How does a small protein grip a surface where charges of both signs crowd around a few hydrophobic side chains? Covering the greasy atoms pays, but any charge pulled out of water needs a new partner. This is the problem posed by our target, an XRE family transcriptional regulator from Nevskiaceae.

Target sequence: MRDQHPSIFSVGRAIRARREGMKISQEDFAAEIGLDRAYYSHVERGKYNITLVVLFRIAAGLRCEPSELMPPLTELVELPPPMRSRGRRSKAT

Starting minibinder, 75 residues: QSEFLRFITDSNREYRKKARAMPKSERKGFKERHLARMRAKVAKYAKEDEREEADAMLNALEEETDEELEEDARQ

Backbone model:
Amino acid sequence: MRDQHPSIFSVGRAIRARREGMKISQEDFAAEIGLDRAYYSHVERGKYNITLVVLFRIAAGLRCEPSELMPPLTELVELPPPMRSRGRRSKAT
Amino acid sequence: QSEFLRFITDSNREYRKKARAMPKSERKGFKERHLARMRAKVAKYAKEDEREEADAMLNALEEETDEELEEDARQ
Repeated sequence: MRDQHPSIFSVGRAIRARREGMKISQEDFAAEIGLDRAYYSHVERGKYNITLVVLFRIAAGLRCEPSELMPPLTELVELPPPMRSRGRRSKAT
Repeated sequence: QSEFLRFITDSNREYRKKARAMPKSERKGFKERHLARMRAKVAKYAKEDEREEADAMLNALEEETDEELEEDARQ
């Protein structure tokens, strides 16, 4: 088992709160969005650093914007370093 | 979505249906055999971009308790 960044727990809790507000079980919701129930349960508990695609599928099922599941910047104690593009600038077509 | 990941998801759903229908004393062995079978399929068939998610599904299933299995059951 691996400890996760606090923001992952915040995302998981936001997901759970919205699902509970819809009054749908974890099993039924996971089935609706095509995820395994045990895997989905771990997502809600902050056990996994999920992909953006998984997050988008969850947000679509919750009928909310993905940004509504994210912690605000004020909750981030330490921001990750800026991503660097490799090598060059302006090599895009 | 990945057909292989869907296969894993569907297989786990069938596992849960059968596990719920059997005596609790038999569930541990049944679970262990299901996990072994599915992990072998992941090792043999999962594409590189499918492996992490498939492993996460099976690891989560391994941690699932009898209480959790029955708590979400529908009549």

Every structure and change in binding here is computed, and none is measured at the bench.

Initially, binder helix 1 offers N12 and R16 to target D36, and R20 to target E27. Helix 3 lays A56, M57 and A60 around target Y39, while binder E64, E68 and D72 converge on target R37. Each round mutates the best binder so far, the incumbent, which stays unless outranked.

What do T9M in helix 1 and M57F in helix 3 do?

Prediction: The pair is far superior by the score and is carried forward. Where threonine only grazed, M9 rests on target G34 and L35. F57 keeps methionine's contacts with target D36 and Y39 and adds L35. Fuller hydrophobic coverage plausibly explains the gain, though neither mutation is tested alone.

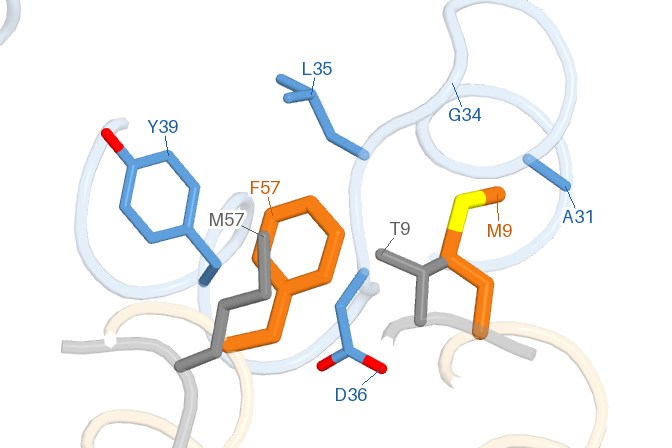
M57F and T9M near target G34, L35, D36 and Y39, with old side chains gray, new ones orange and target residues blue. Dashes in these pictures mark polar contacts in a single prediction; the text goes by what most predictions agree on, which may be fewer bonds.

How do R51P and L61I, both in helix 3, fare?

Prediction: They rank far worse, and the binder cannot be placed reliably. R51 had no steady partner and L61 only brushed target A38, so contacts explain little. Proline may disturb the helix.

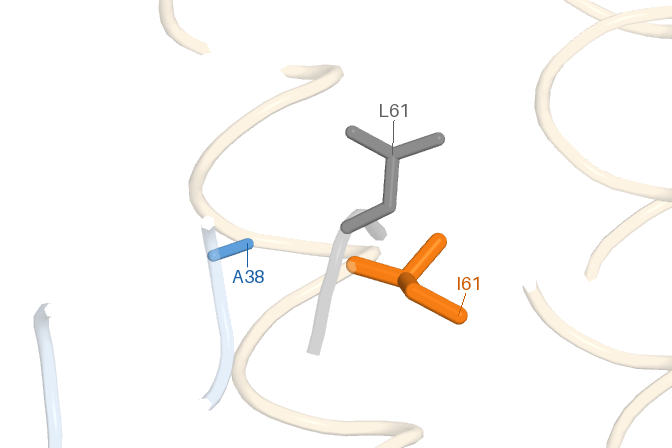
L61I beside target A38.

What about Q1V at the N-terminus with R13Y in helix 1?

Prediction: This is expected to reduce affinity. V1 settles against target G34, but Y13 merely leans on target E27, where arginine formed salt bridges with E27 and D28. The lost charge pairing probably outweighs the added packing.

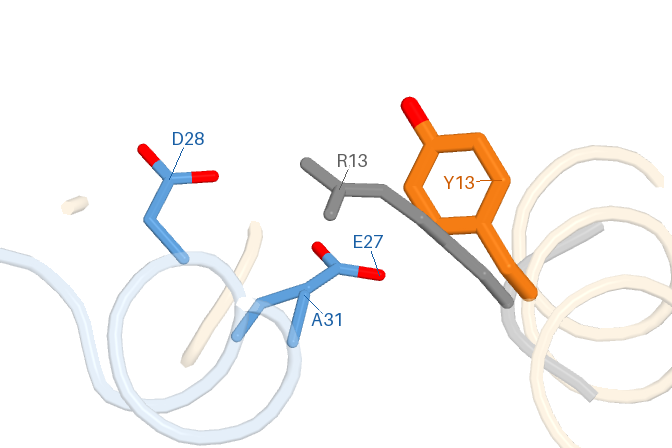
R13Y near target E27, D28 and A31.

Suppose helix 3 takes F57Y, A60L and E63S?

Prediction: The trio is predicted to be strongly deleterious. Y57 leaves target L35 and hydrogen-bonds to the D36 backbone, L60 trades target A38 for H42, and S63 loses touch with H42. The binder shifts, perhaps to accommodate the added bulk, and N12's hydrogen bond to target D36 breaks.

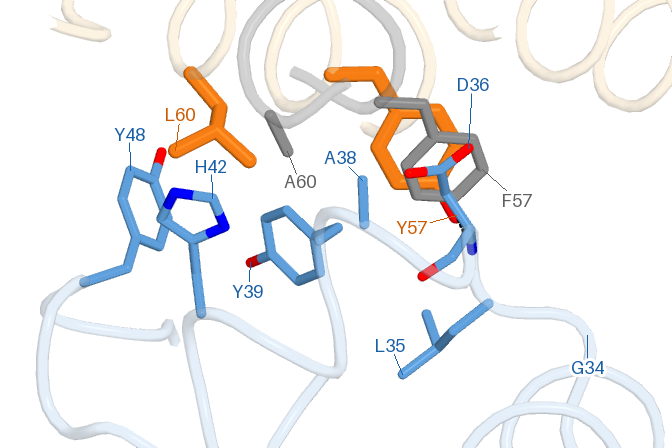
F57Y and A60L among target L35, D36, Y39, H42 and Y48.

And if F57Y comes with N12S in helix 1?

Prediction: The variant ranks far worse. Y57 keeps phenylalanine's neighbours, but the shorter S12 loses the hydrogen bond to target D36. Either that loss or a hydroxyl in a greasy patch could be responsible.

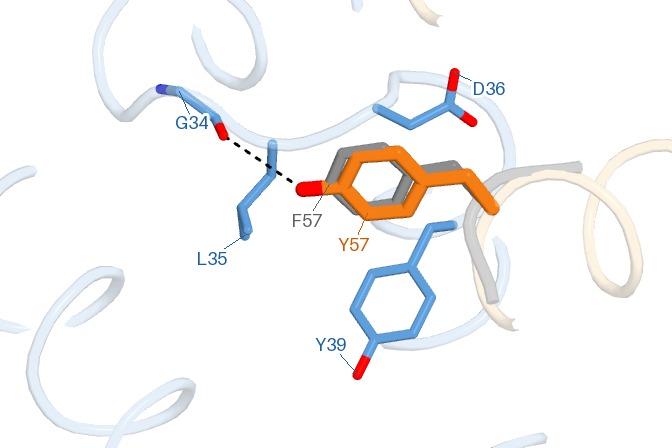
F57Y against target L35, D36 and Y39.

What follows from F57V and A60I, plus E68P in helix 4?

Prediction: A large drop in affinity is expected, and no dependable pose emerges. Valine lacks the ring that covered target L35 and Y39, and proline cannot replace E68's salt bridges to target R45 and K47. Branching near the backbone and a proline ring may also strain the helices.

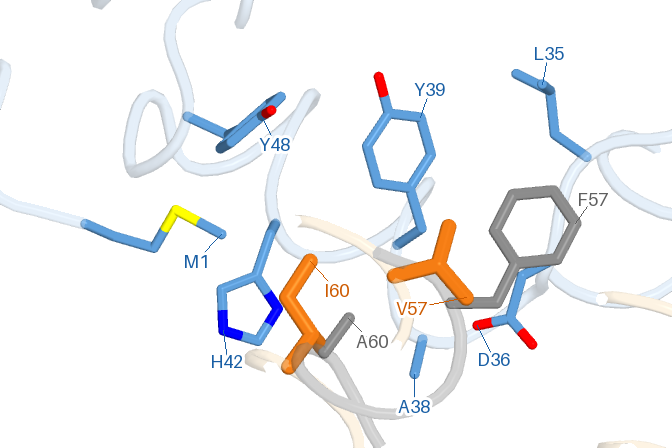
A60I and F57V near target L35, A38 and Y39.

Where do A56W, the loop mutation E64R and D72S in helix 4 lead?

Prediction: The design is far inferior by the score, with its placement uncertain. E64 and D72 both paired with target R37, which an arginine might instead repel. Tryptophan could also crowd target Y39, where alanine fitted.

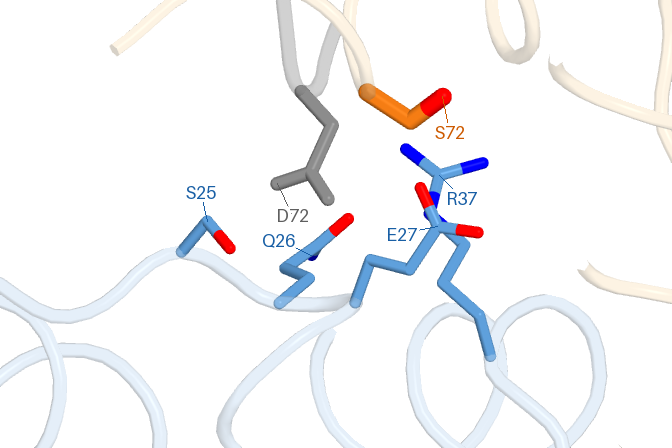
D72S near target Q26, E27 and R37, with the variant laid onto the earlier design's pose.

How does the target receive A56Y with E68D?

Prediction: This pair ranks much worse. Y56 still touches target Y39. D68 keeps target R45 but loses K47 and the hydrogen bond with R37, and binder E64 also releases R37. An acid's reach may matter as well as its charge.

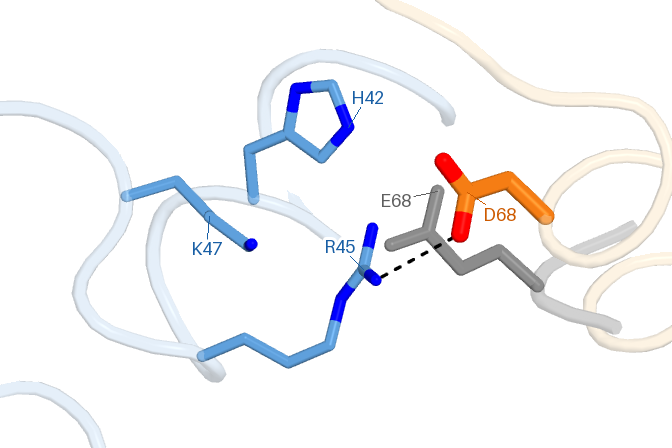
E68D beside target H42, R45 and K47.

What happens with R20A, E63R and D72K?

Prediction: Modelled affinity falls sharply, and the complex has no convincing arrangement. The mutations remove R20's salt bridge to target E27 and D72's to target R37. They also put cations where the binder faced target H42 and R37, which likely suits this basic region poorly.

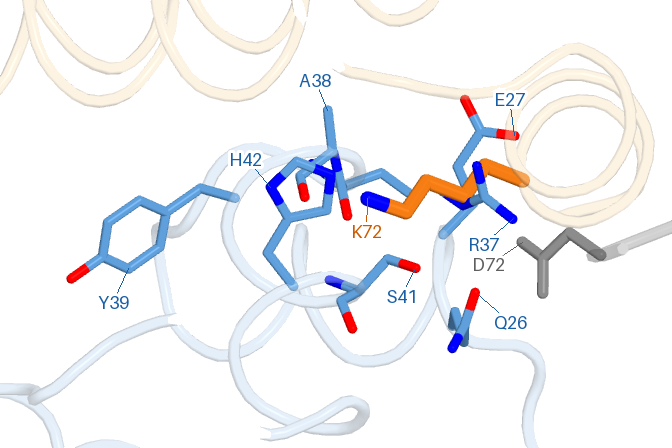
D72K near target Q26, E27 and R37, with the variant superimposed on the earlier design's pose.

What do F57M and the C-terminal Q75K bring?

Prediction: They are predicted to be highly deleterious, leaving the pose unresolved. Flexible methionine may cover target L35 less well than the ring did, and lysine puts a positive charge where Q75 hydrogen-bonded to target R19.

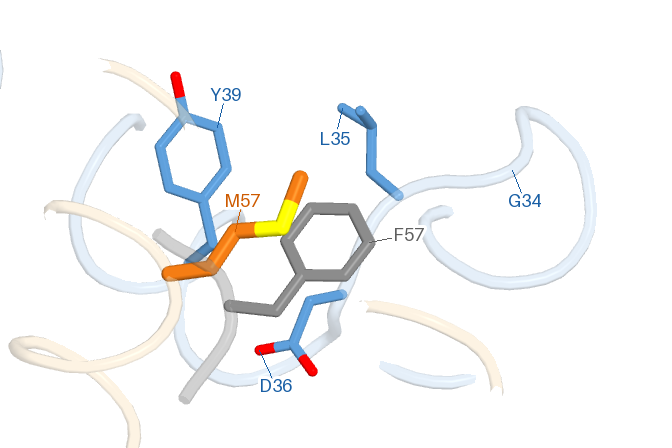
F57M near target L35, D36 and Y39.

How does a round of R20Q, E68T and E71S turn out?

Prediction: It is inferior by the score. The neutral replacements give up salt bridges from R20 to target E27, from E68 to target R45 and K47, and from E71 to target R16. T68 and S71 only skim target R45, apparently too little to compensate.

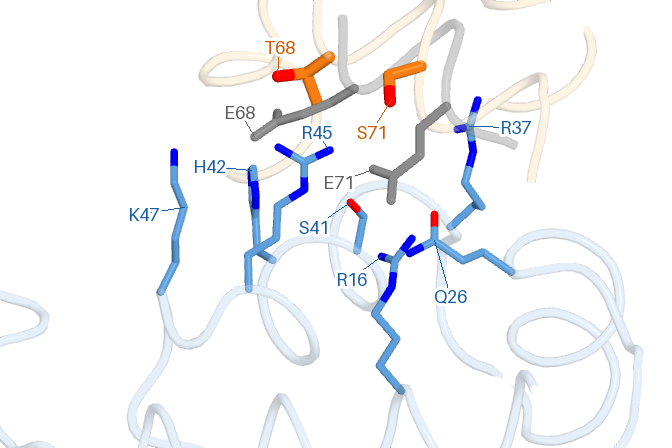
E68T and E71S near target R16, R45 and K47.

What if R13N, F57Y and E71F come together?

Prediction: They rank far below the incumbent. Y57 packs much as phenylalanine did, but N13 and F71 find no steady partners. Losing their predecessors' salt bridges to target E27, D28 and R16 is a plausible cause, though tyrosine may contribute.

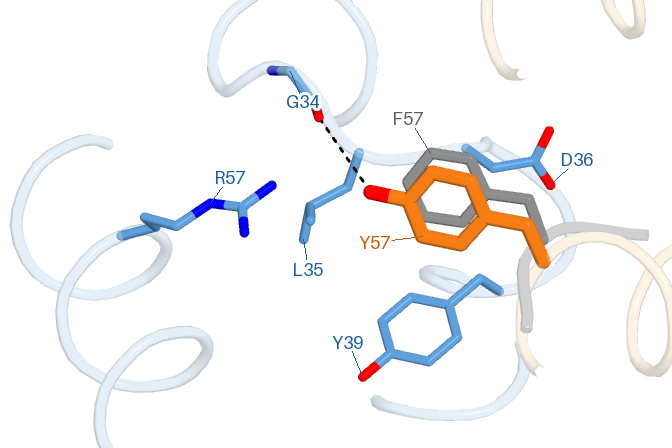
F57Y with target L35, D36, Y39 and R57.

What should we expect of Q1T, E68Q and D72W?

Prediction: Computed affinity is greatly reduced, and no trustworthy pose is found. Q1 hardly touched the target, so suspicion falls on removing the helix 4 acids that paired with target R37, R45 and K47.

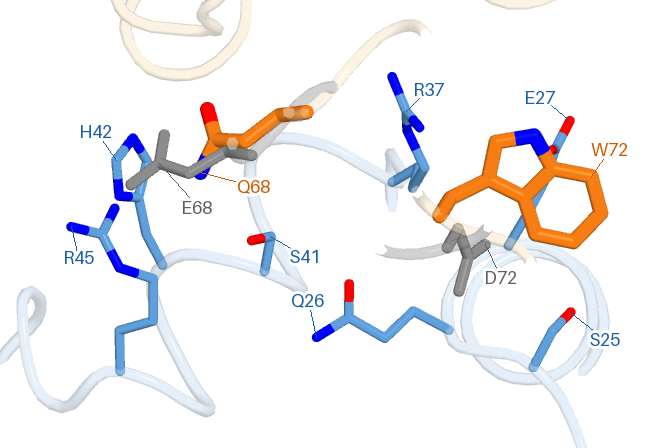
D72W and E68Q near target Q26, R37 and R45.

What comes of E3A in helix 1, with E63D and E64L where helix 3 ends?

Prediction: The set is expected to enhance affinity and becomes the incumbent. Position 3 has no steady target contact either way. D63 only brushes target H42, and L64 exchanges a salt bridge to target R37 for light contact with A38, S41, H42 and R45. Binder R16 and R20 lose their bridges to target D36 and E27, but new hydrogen bonds link A60 to target H42, and D72 to target R37 and S41. The benefit may lie in this resettling.

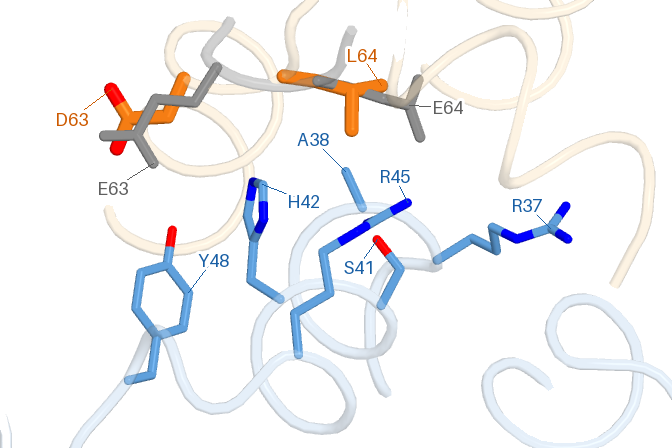
E64L and E63D among target R37, S41, H42 and R45.

How do R16W in helix 1 and E68F compare?

Prediction: They are greatly inferior by the score. W16 lies against target R37 and A38, and F68 against target S41 and R45. That packing seems a poor substitute for the former salt bridges to target E27, R45 and K47.

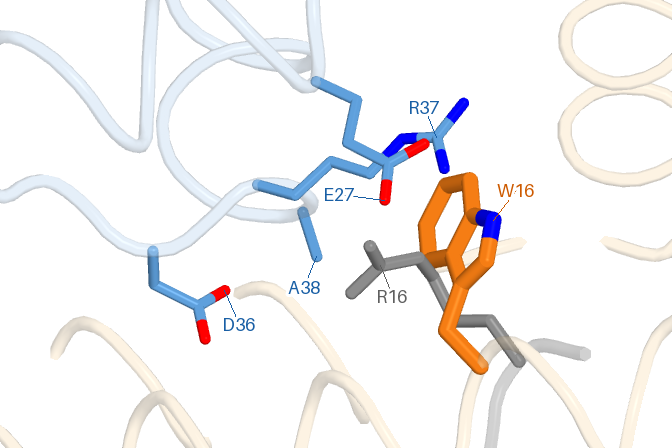
Binder R16W near target E27, R37 and A38.

What if D63E and L64E restore the original glutamates?

Prediction: The reversal ranks worse. E63 again rests on target H42 and E64 pairs with target R37, but the backbone hydrogen bonds involving binder A60 and D72 disappear. Since A3 remains, this round supports the D63 and L64 pair, without separating the two.

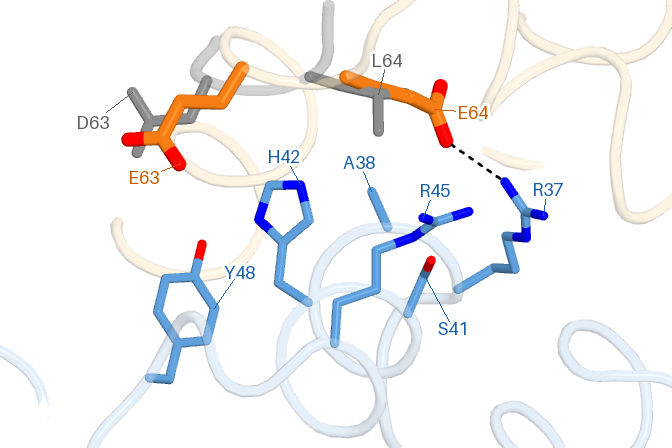
L64E and D63E beside target R37, H42 and R45.

How does helix 3 take A56V with F57S?

Prediction: The pair is expected to reduce affinity greatly, and the binder's position is left in doubt. Serine is probably too small and polar to replace the ring that lay against target L35, D36 and Y39. Branched valine may also fit less easily than alanine beside target Y39.

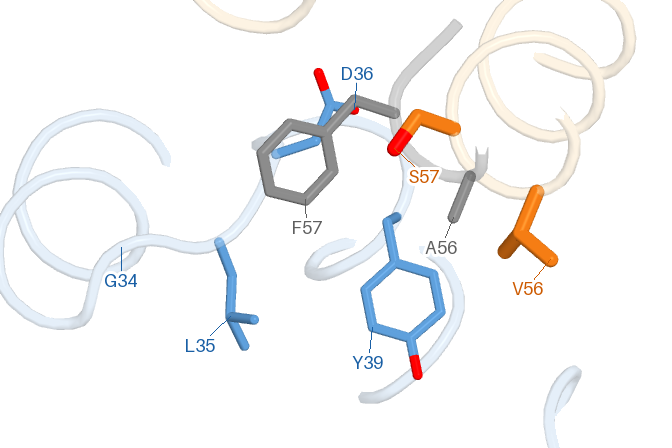
F57S and A56V near target L35, D36 and Y39.

What is the effect of M9V, L64E and E68D?

Prediction: The combination is predicted to be deleterious. V9 keeps target L35 but loses G34 and D36, E64 scarcely reaches target R37, and D68 forfeits the bridges to target R45 and K47. Shortening the side chains at 9 and 68 may be the cost.

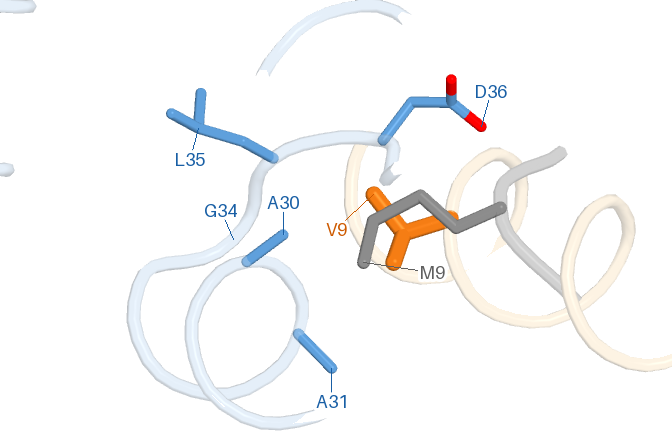
M9V near target G34, L35 and D36.

Where do L64I and Q75R land?

Prediction: They rank below the incumbent. I64, like leucine, touches the target lightly. R75 loses glutamine's hydrogen bonds to target R16, R19 and Q26, possibly repelled by those arginines, and binder A60 and D72 lose hydrogen bonds too.

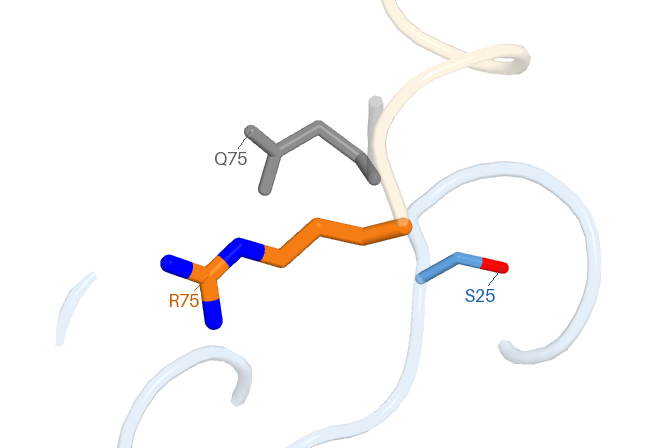
Q75R beside target S25, with the old binder laid onto the new pose.

The best design overall carries E3A, T9M, M57F, E63D and E64L. It ranks far better than the start, and its interface is predicted with confidence.

Final sequence: QSAFLRFIMDSNREYRKKARAMPKSERKGFKERHLARMRAKVAKYAKEDEREEADAFLNALEDLTDEELEEDARQ

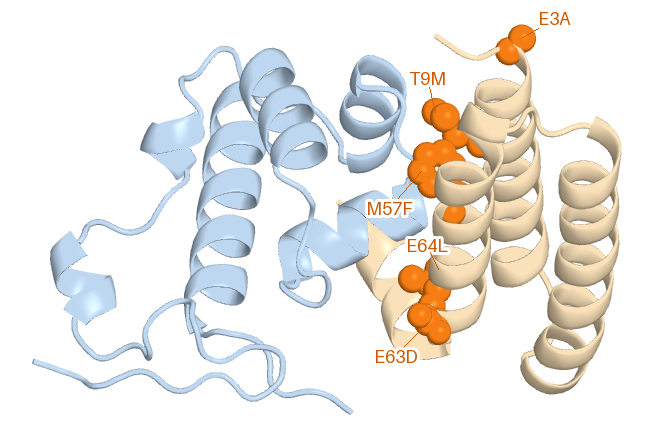
The final complex, with the target pale blue, the binder pale orange and the side chains that differ from the start as orange spheres.

What, then, does this target want from a binder? The predictions favor hydrophobic cover over target L35 and Y39: methionine at binder position 9 and phenylalanine at 57, flanked by small alanines at 56 and 60. Beside that patch, they favor binder N12 hydrogen-bonding to target D36, and arginines at 13 and 16 facing target E27. On the basic side, they favor acids at binder positions 68, 71 and 72 around target R45, with glutamate's length at 68 to reach target K47, and a neutral Q75 beside target R16 and R19. Binder D63 and L64 together outrank two glutamates, despite their light contacts.

Because mutations always come in groups, these single-position preferences are inferences. With that caution, the predictions argue against replacing F57, even with tyrosine, adding bulk at 56 or 60, putting proline in a helix, trading the charges at 13, 16 or 68 for aromatic packing, and pointing positive side chains at the target's arginines.